Engineer: How does an antibody grip a surface where hydrophobic strand residues sit among glutamates and a lysine, beside a glycine-rich tail? That is the problem posed by sulfur carrier protein ThiS from Mucispirillum.

Target: MNVKINGENHTFNDNITLENIIKELNITINSIVAEVNGQVITKEKFSNTVIKDNDVIELIKFVGGG

Starting antibody Fv: VH: QVQLQESGPGLVKPSETLSLTCTVSGGSISGGSSVYGWIRQPPGKGLEWIGSIFNIELTSYNPSLKSRVTISVDTSKNQFSLKMNSMTAADTAVYYCARLERVRSAFSRYTPTPVFKYWGQGTLVTVSS VL: QSALTQPPSVSGAPGQRVAISCTGSSANIGAGDDVHWYQQLPRTAPKLLIYGINKRPSGVPDRFSGSQSGTSASLVITGLQPEDEADYFCQSIDDSLDSYVFGTGTKVTVL

Predicted starting complex, target first:
Amino acid sequence: MNVKINGENHTFNDNITLENIIKELNITINSIVAEVNGQVITKEKFSNTVIKDNDVIELIKFVGGG
Amino acid sequence: QVQLQESGPGLVKPSETLSLTCTVSGGSISGGSSVYGWIRQPPGKGLEWIGSIFNIELTSYNPSLKSRVTISVDTSKNQFSLKMNSMTAADTAVYYCARLERVRSAFSRYTPTPVFKYWGQGTLVTVSS
Amino acid sequence: QSALTQPPSVSGAPGQRVAISCTGSSANIGAGDDVHWYQQLPRTAPKLLIYGINKRPSGVPDRFSGSQSGTSASLVITGLQPEDEADYFCQSIDDSLDSYVFGTGTKVTVL
């Protein structure tokens, strides 16, 4: 499936979680907050957030958000 | 282009609550993974981050101030606000609102770093009896 | 006590080079948190000068440059001009304090 992360296209397996995307990209999870299609997702929800085809993900280092 | 303007009283009595408002123009406060924050600077001294709000929704505060600070948003007025309880003379400072922007990090390909890109002009708040 | 320490002042003659250090720790600069720099002219708000270690926003002359290594960062001004007389602050994120942290500030004086 195709996913846009911070304006760049990526390809992942179907039914991947946001947590697993972050691991595959080798991103340190501390102080990370995400927006998936404009919805704020905090790190305690990363493992329960399933990413769909053509989702738009914005990741940002945010103090106190992770 | 985004512009920010602080408003509120310039004088606060000890033990009272400071209430400041930042009016944002040239862009909506409620979109685009935006981050807004408050910073203060005692006269002749350095800058101290007070707190921030991500996408109008997720607040974060400097731990040294967290017990007495609240940031809130009024989307209908395109404003965000600071309340700071129990003011003392040590809280006398110029208070700035700011918009943080995401920029590419030199160390992380996928996690942009926030910078304090747009600043208000600042408003002096004096705590005096 | 400050997470990011800068010299209180530096000075140089017009045309000279000055450097401003920003000394941090493994909890901020050493953890891979980018350093940004702000210029504050007298009685004005801070202005973003350098971001992402060494990048300049539009309108900032190329005589301003930045670097970062280990737990420290540096801002260099070459070809020093009278209008560069200002306060300069570094800024990063401190993972231990869970805070945005600003350096102690450096006053640049043009002789």

Analyst: It has to suit nonpolar patches, charges and exposed backbone together. All structures and outcomes here are computed, not measured. H: and L: mark the heavy and light chains, target residues have no prefix, and numbering is sequential along each chain.

Engineer: The starting design is our baseline. H:Leu58 rests against Val33, Thr42 and Phe62, while L:Tyr100 contacts Val63 and L:Ser99 grazes it. What do H:Leu58Ile, L:Ser99Pro and L:Tyr100Ser do?

Analyst: Predicted binding is greatly reduced. No reliable bound structure emerges, so contacts cannot explain why.

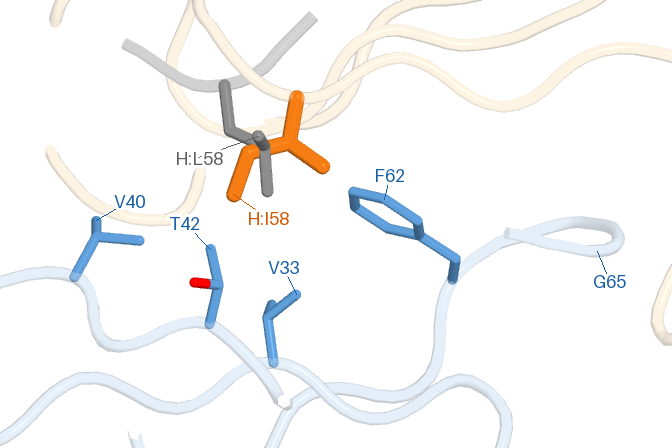
H:Leu58Ile is shown with Val33, Thr42 and Phe62, with the old side chain gray, the new one orange and target residues blue. Throughout, dashed lines are the polar contacts of just the one model drawn; the text goes by what most predictions agree on, which may be fewer bonds.

Engineer: What about H:Phe54Ser, L:Asp98Leu and L:Tyr100Asn? The phenylalanine touches Val33, Val40, Ile60 and Phe62, the aspartate hydrogen-bonds to Gly64's backbone, and the tyrosine meets Val63.

Analyst: They are predicted to be severely damaging, and the complex is uncertain. Removing a well-packed aromatic ring may contribute.

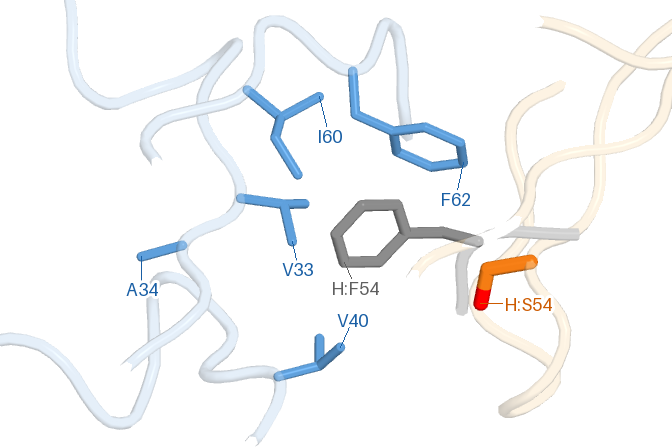
H:Phe54Ser is shown with Val33, Val40, Ile60 and Phe62.

Engineer: H:Ser33 hydrogen-bonds to Glu35 and H:Arg102 touches Ile60. H:Tyr110 lies against Leu25 and Ile27, its backbone bonded to Asn6. How do H:Ser33Thr, H:Arg102Val and H:Tyr110Phe fare?

Analyst: They are predicted to be tolerated without benefit, so the baseline stays. Those contacts all survive, which may explain it, although phenylalanine adds His10.

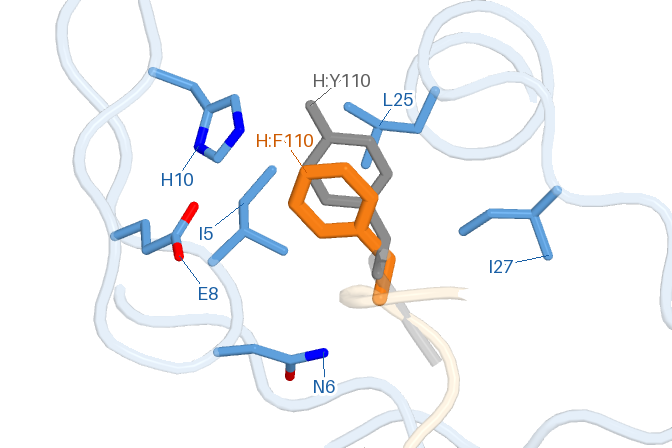
H:Tyr110Phe is shown with His10, Leu25 and Ile27.

Engineer: Besides that tyrosine, the heavy CDR3 loop has H:Pro112, whose backbone pairs with Lys61's, and H:Pro114, against Ile60. What of H:Tyr110Asn, H:Pro112Leu and H:Pro114Gln?

Analyst: Predicted binding is greatly improved, and this becomes the baseline. H:Leu112 nestles against Asn6, Glu58 and Ile60 and pairs with the backbones of both Leu59 and Lys61. H:Gln114 hydrogen-bonds to Lys61's backbone, while H:Asn110 keeps the tyrosine's contacts. Proline lacks a backbone NH, so replacing it plausibly lets the loop pair more fully with the target strand, though no mutation is isolated.

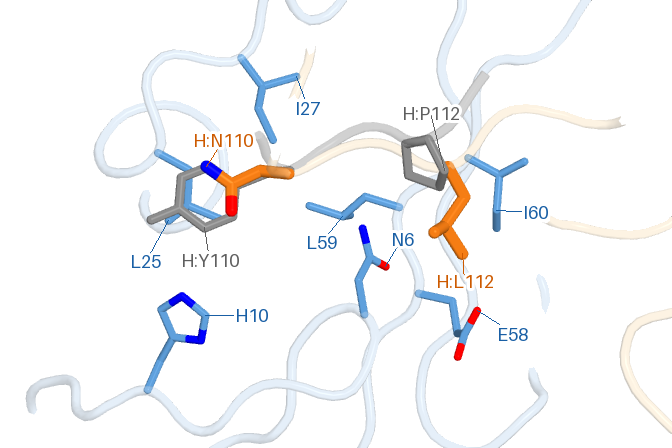
H:Tyr110Asn and H:Pro112Leu are shown with Asn6, Leu25, Leu59 and Ile60.

Engineer: H:Arg102 now forms salt bridges with Glu35 and Glu58. Suppose H:Arg102Tyr accompanies L:Ser99Asn and L:Tyr100Gly, both beside Val63?

Analyst: That design is predicted to be highly damaging. Lost charge pairing might matter, but there is no trustworthy complex to inspect.

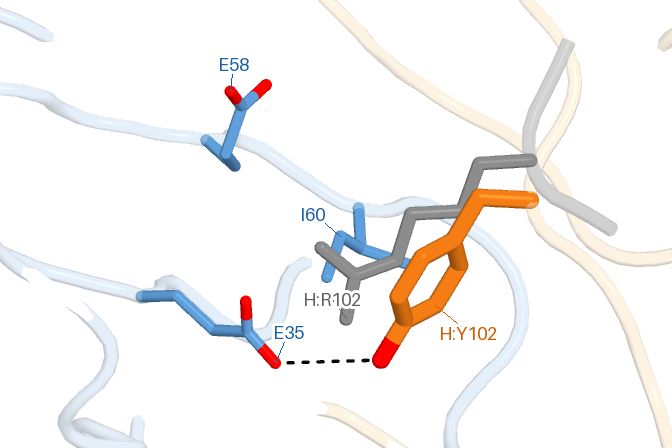
H:Arg102Tyr is shown with Glu35, Glu58 and Ile60.

Engineer: H:Glu57 touches Val40, H:Leu58 touches Thr42 and Phe62, and H:Ser60 lies against Phe62 and Gly64 while bonding to Val63's backbone. What follows from H:Glu57Thr, H:Leu58Ile and H:Ser60Gly?

Analyst: Predicted binding is essentially unchanged, and the baseline stands. Isoleucine keeps leucine's partners, threonine loses Val40 and glycine only skims the tail, suggesting that the lost contacts contribute little.

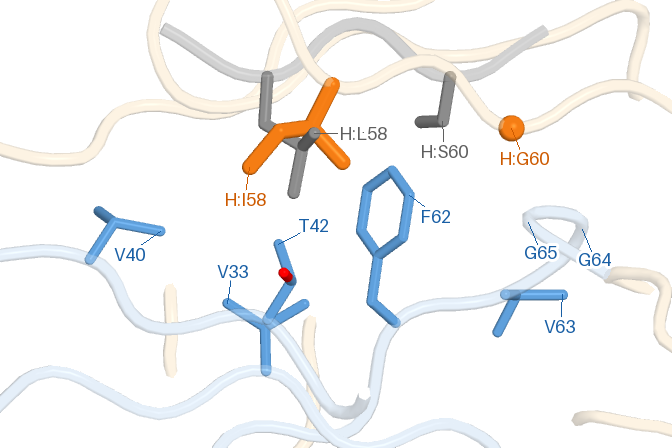
H:Leu58Ile and H:Ser60Gly are shown with Thr42, Phe62 and Val63.

Engineer: And H:Arg102Asp, H:Arg104Lys and L:Ser99Arg? H:Arg102 bridges its two glutamates, H:Arg104 engages Glu8 and Asn6's backbone, and the serine brushes Val63.

Analyst: Predicted binding is sharply reduced. Lysine keeps the Glu8 salt bridge but loses Asn6. Aspartate forfeits both bridges, and its negative charge probably suits this acidic patch poorly.

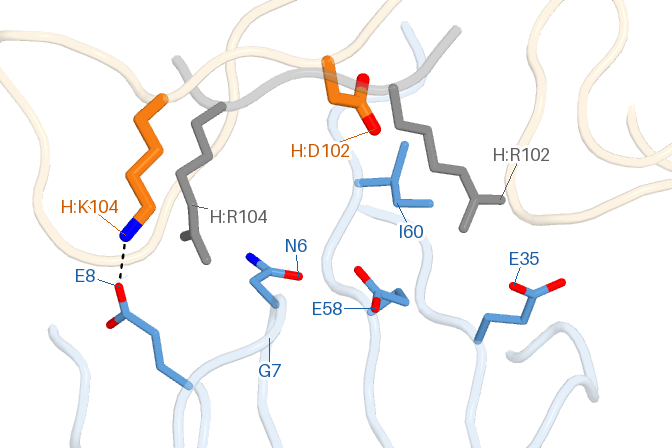
H:Arg102Asp and H:Arg104Lys are shown with Glu8, Glu35 and Glu58.

Engineer: H:Ser60 bonds to Val63's backbone, H:Asn110 meets Leu25 and Ile27, and H:Gln114 bonds to Lys61's backbone. How about H:Ser60Tyr, H:Asn110Met and H:Gln114Trp?

Analyst: The combination is predicted to be damaging. Tyrosine spreads along the tail, methionine adds His10 and tryptophan reaches Phe62, but both hydrogen bonds disappear. Extra bulk seems a poor substitute for them.

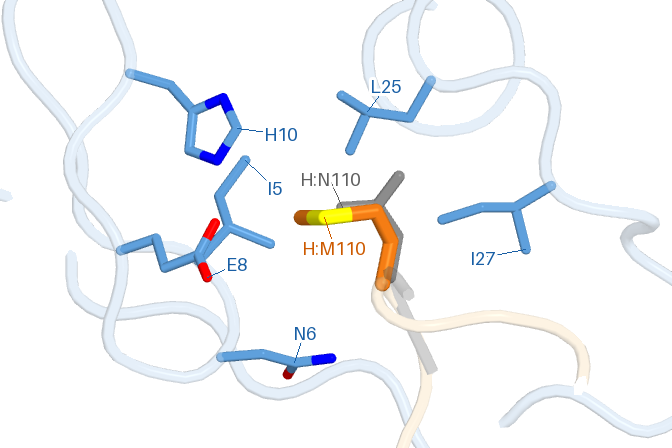
H:Asn110Met is shown with His10, Leu25 and Ile27.

Engineer: Consider H:Thr59Pro, H:Arg102Leu and H:Thr111Ile. H:Thr59 grazes Phe62, the arginine pairs with Glu35 and Glu58, and H:Thr111 only brushes Asn6, Ile32 and the Ile60 strand.

Analyst: These are predicted to be advantageous and enter the baseline. H:Ile111 reaches Ile27 and Ile29, H:Leu102 retains Ile60, and H:Pro59 still grazes Phe62. Better hydrophobic packing, with a new salt bridge from H:Arg109 to Glu8, may outweigh the lost bridges.

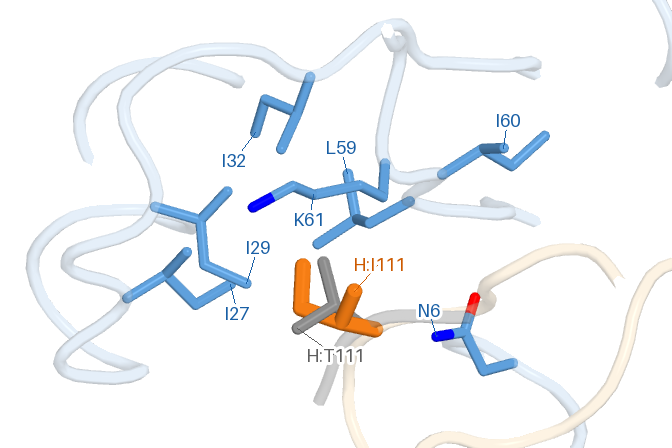
H:Thr111Ile is shown with Ile27, Ile29 and Ile32.

Engineer: H:Ser33 bonds to Glu35, L:Asp33 pairs with Lys61's charge, and L:Ser99 skims Val63. What happens with H:Ser33Arg, L:Asp33Gln and L:Ser99Trp?

Analyst: Predicted binding is reduced. Arginine gains salt bridges to Glu35 and Glu58, but glutamine gives up the one to Lys61, and tryptophan hardly engages. Balancing the lysine may be worth more.

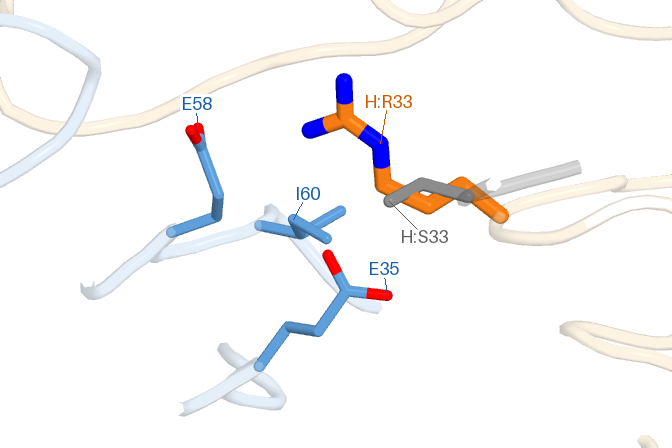
H:Ser33Arg is shown with Glu35, Glu58 and Ile60.

Engineer: What about H:Tyr61Met, H:Asn110Phe and L:Tyr100Asn? H:Tyr61 pairs backbones with Gly64, H:Asn110 meets Asn6 and Leu25, and L:Tyr100 leans on Val63.

Analyst: Predicted binding is improved, giving a new baseline. H:Phe110 covers His10, Leu25 and Ile27, plausibly suiting that largely nonpolar patch, and H:Met61 keeps the backbone bond. L:Asn100 scarcely reaches Val63, which L:Asp98 now contacts. The light-chain tyrosine is therefore dispensable here, although the earlier designs lacking it fare badly.

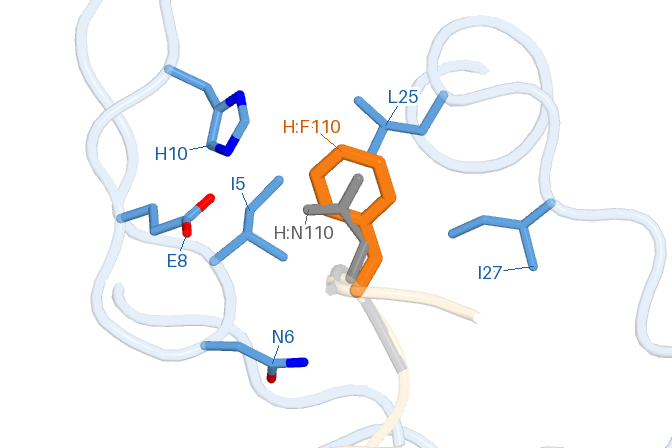
H:Asn110Phe is shown with His10, Leu25 and Ile27.

Engineer: H:Ser60 touches Phe62 and Gly64, H:Met61 bonds to Gly64, and H:Leu112 sits against Asn6, Glu58 and Ile60. What of H:Ser60Asp, H:Met61Thr and H:Leu112Ser?

Analyst: They are predicted to be strongly damaging. Serine keeps the strand pairing and bonds to Asn6 and Glu58, and H:Asp60 bonds to the tail. However, H:Thr61 and L:Asp98 lose their Gly64 bonds. That loss, or the missing leucine bulk, could be responsible.

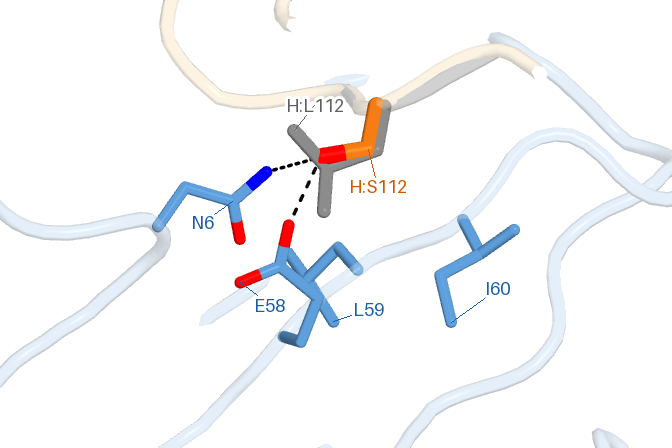
H:Leu112Ser is shown with Asn6, Glu58 and Ile60.

Engineer: Take H:Leu112Trp at that same site, with H:Asn55Tyr and L:Asp98Ile. The asparagine bonds to Glu35 and touches Val40, while the aspartate holds Gly64 through backbone and side chain.

Analyst: Predicted binding is reduced. Tryptophan preserves the strand contacts, so the cost may lie in the vanished hydrogen bonds to Glu35 and Gly64.

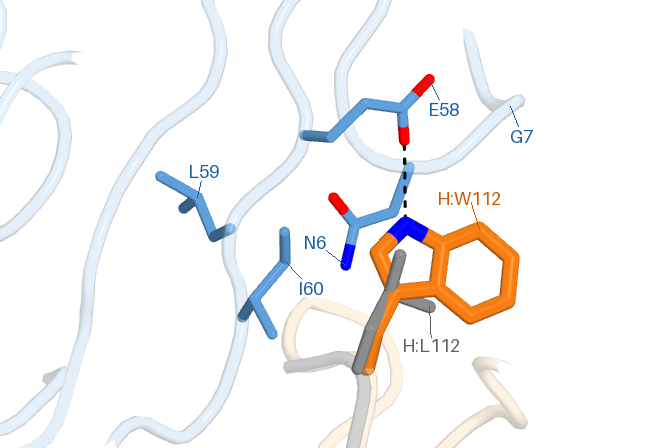
H:Leu112Trp is shown with Asn6, Glu58 and Ile60.

Engineer: And H:Leu58Phe, H:Leu112Pro and L:Asp33Met? At present these positions touch Thr42 and Phe62, pair with the strand, and form a salt bridge with Lys61, respectively.

Analyst: Predicted binding is greatly reduced. Proline loses the backbone bonds to Leu59 and Lys61, methionine makes no lasting contact, and phenylalanine trades Phe62 for Val40. A loosened grip on the strand is a likely cause.

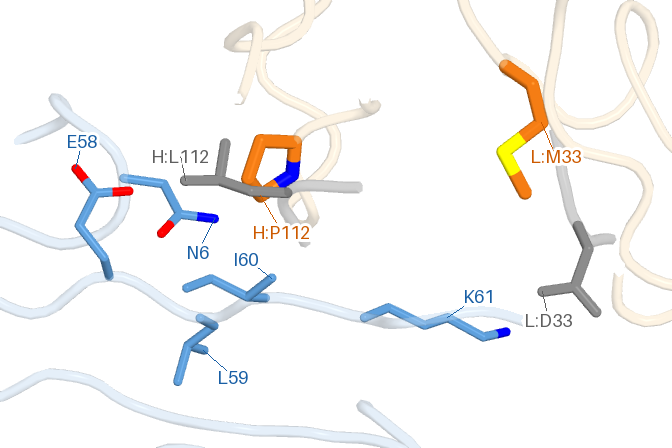
H:Leu112Pro and L:Asp33Met are shown with Leu59, Ile60 and Lys61.

Engineer: How do H:Asn55Glu, H:Leu112Ile and L:Asp98Asn fare, replacing residues bonded to Glu35, the strand and Gly64?

Analyst: Together they are predicted to be damaging. Isoleucine matches leucine's contacts, and asparagine holds Gly64 but loses Val63. H:Glu55 puts a negative charge beside Glu35, so repulsion is a reasonable suspect.

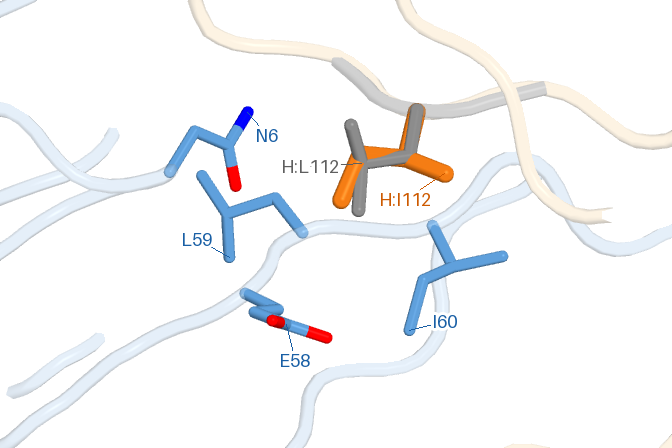
H:Leu112Ile is shown with Asn6, Glu58 and Ile60.

Engineer: H:Phe54 now rests on Glu35 and Val40, H:Met61 bonds to Gly64, and L:Asp95 pairs with Lys61. What do H:Phe54Arg, H:Met61Tyr and L:Asp95Val give?

Analyst: Predicted binding is reduced. Arginine gains a Glu35 salt bridge and tyrosine keeps Gly64, but valine abandons Lys61. Again, a new glutamate partner apparently fails to repay a lost lysine partner.

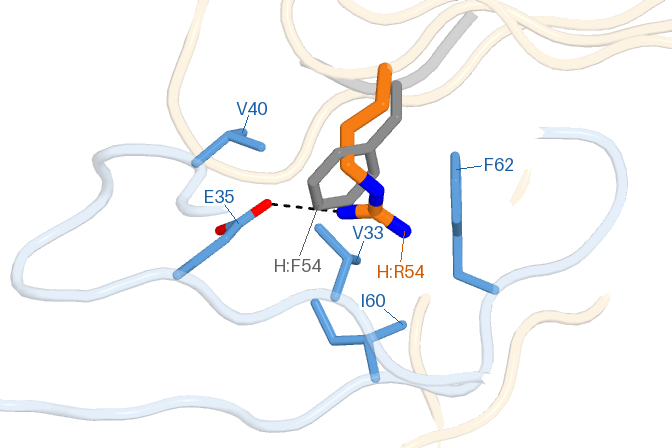
H:Phe54Arg is shown with Glu35, Val40 and Ile60.

Engineer: What about H:Val35Ile, H:Met61Tyr and H:Phe110Tyr? The valine has no stable target contact, the methionine holds Gly64, and the ring covers His10, Leu25 and Ile27.

Analyst: Predicted binding is about unchanged, so the baseline remains. Contacts at all three positions stay the same, and either aromatic ring seems to suit the patch.

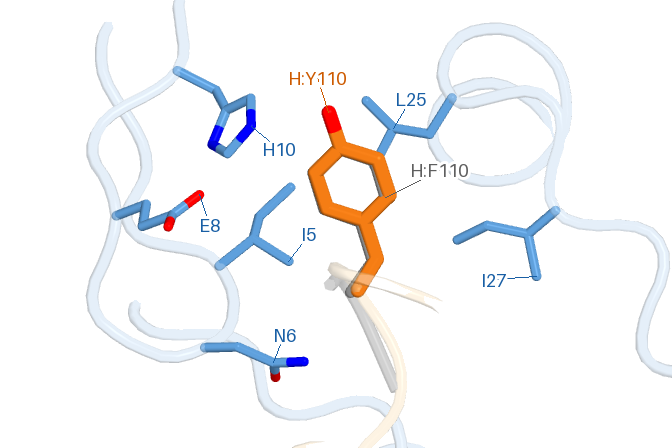
H:Phe110Tyr is shown with His10, Leu25 and Ile27.

Engineer: Suppose H:Phe110Tyr on that patch comes with H:Asn55Ser and H:Leu112Pro, where the old residues bond to Glu35 and the strand?

Analyst: That is predicted to be severely damaging. Serine still bonds to Glu35 and tyrosine keeps the patch, but proline loses the pairing with Leu59 and Lys61, the likeliest explanation.

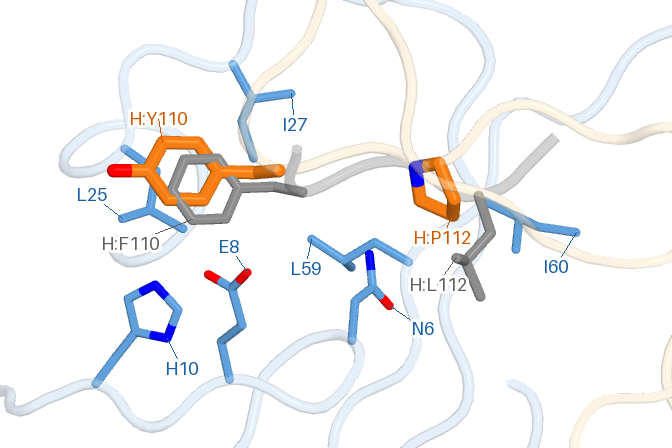
H:Phe110Tyr and H:Leu112Pro are shown with Asn6, Leu25, Leu59 and Ile60.

Engineer: Which design is best overall?

Analyst: The one carrying H:Thr59Pro, H:Tyr61Met, H:Arg102Leu, H:Tyr110Phe, H:Thr111Ile, H:Pro112Leu, H:Pro114Gln and L:Tyr100Asn. Its predicted binding is greatly improved over the start, and its interface is modelled with confidence.

Final sequences: VH: QVQLQESGPGLVKPSETLSLTCTVSGGSISGGSSVYGWIRQPPGKGLEWIGSIFNIELPSMNPSLKSRVTISVDTSKNQFSLKMNSMTAADTAVYYCARLELVRSAFSRFILTQVFKYWGQGTLVTVSS VL: QSALTQPPSVSGAPGQRVAISCTGSSANIGAGDDVHWYQQLPRTAPKLLIYGINKRPSGVPDRFSGSQSGTSASLVITGLQPEDEADYFCQSIDDSLDSNVFGTGTKVTVL

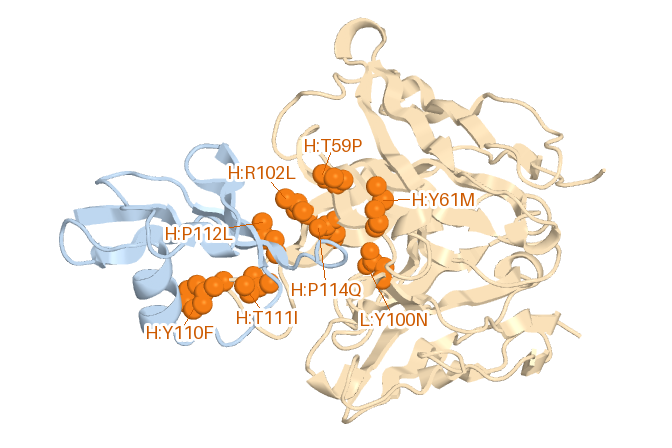
The final complex shows the target in pale blue and the binder in pale orange, with side chains that differ from the start as orange spheres.

Engineer: So what does this target want from a binder?

Analyst: The mutations come in groups, so individual roles are inferred. The predictions chiefly favor a heavy CDR3 that pairs with the backbone of Leu59 and Lys61. H:Leu112 supplies a free NH and a nonpolar side chain against Ile60, and H:Gln114 adds a side-chain hydrogen bond. Nearby, they favor hydrophobic cover: an aromatic such as H:Phe110 over Leu25 and Ile27, H:Ile111 on Ile29, and H:Leu102 on Ile60.

Around that core, they favor acidic L:Asp33 and L:Asp95 beside Lys61, neutral hydrogen-bonding H:Ser33 and H:Asn55 at Glu35, aromatic H:Phe54 on Val40, and bonds to Gly64 from L:Asp98 and the H:Met61 backbone. They disfavor proline in place of H:Leu112, negative charge facing Glu35 or Glu58, and trading hydrogen bonds for bulk alone.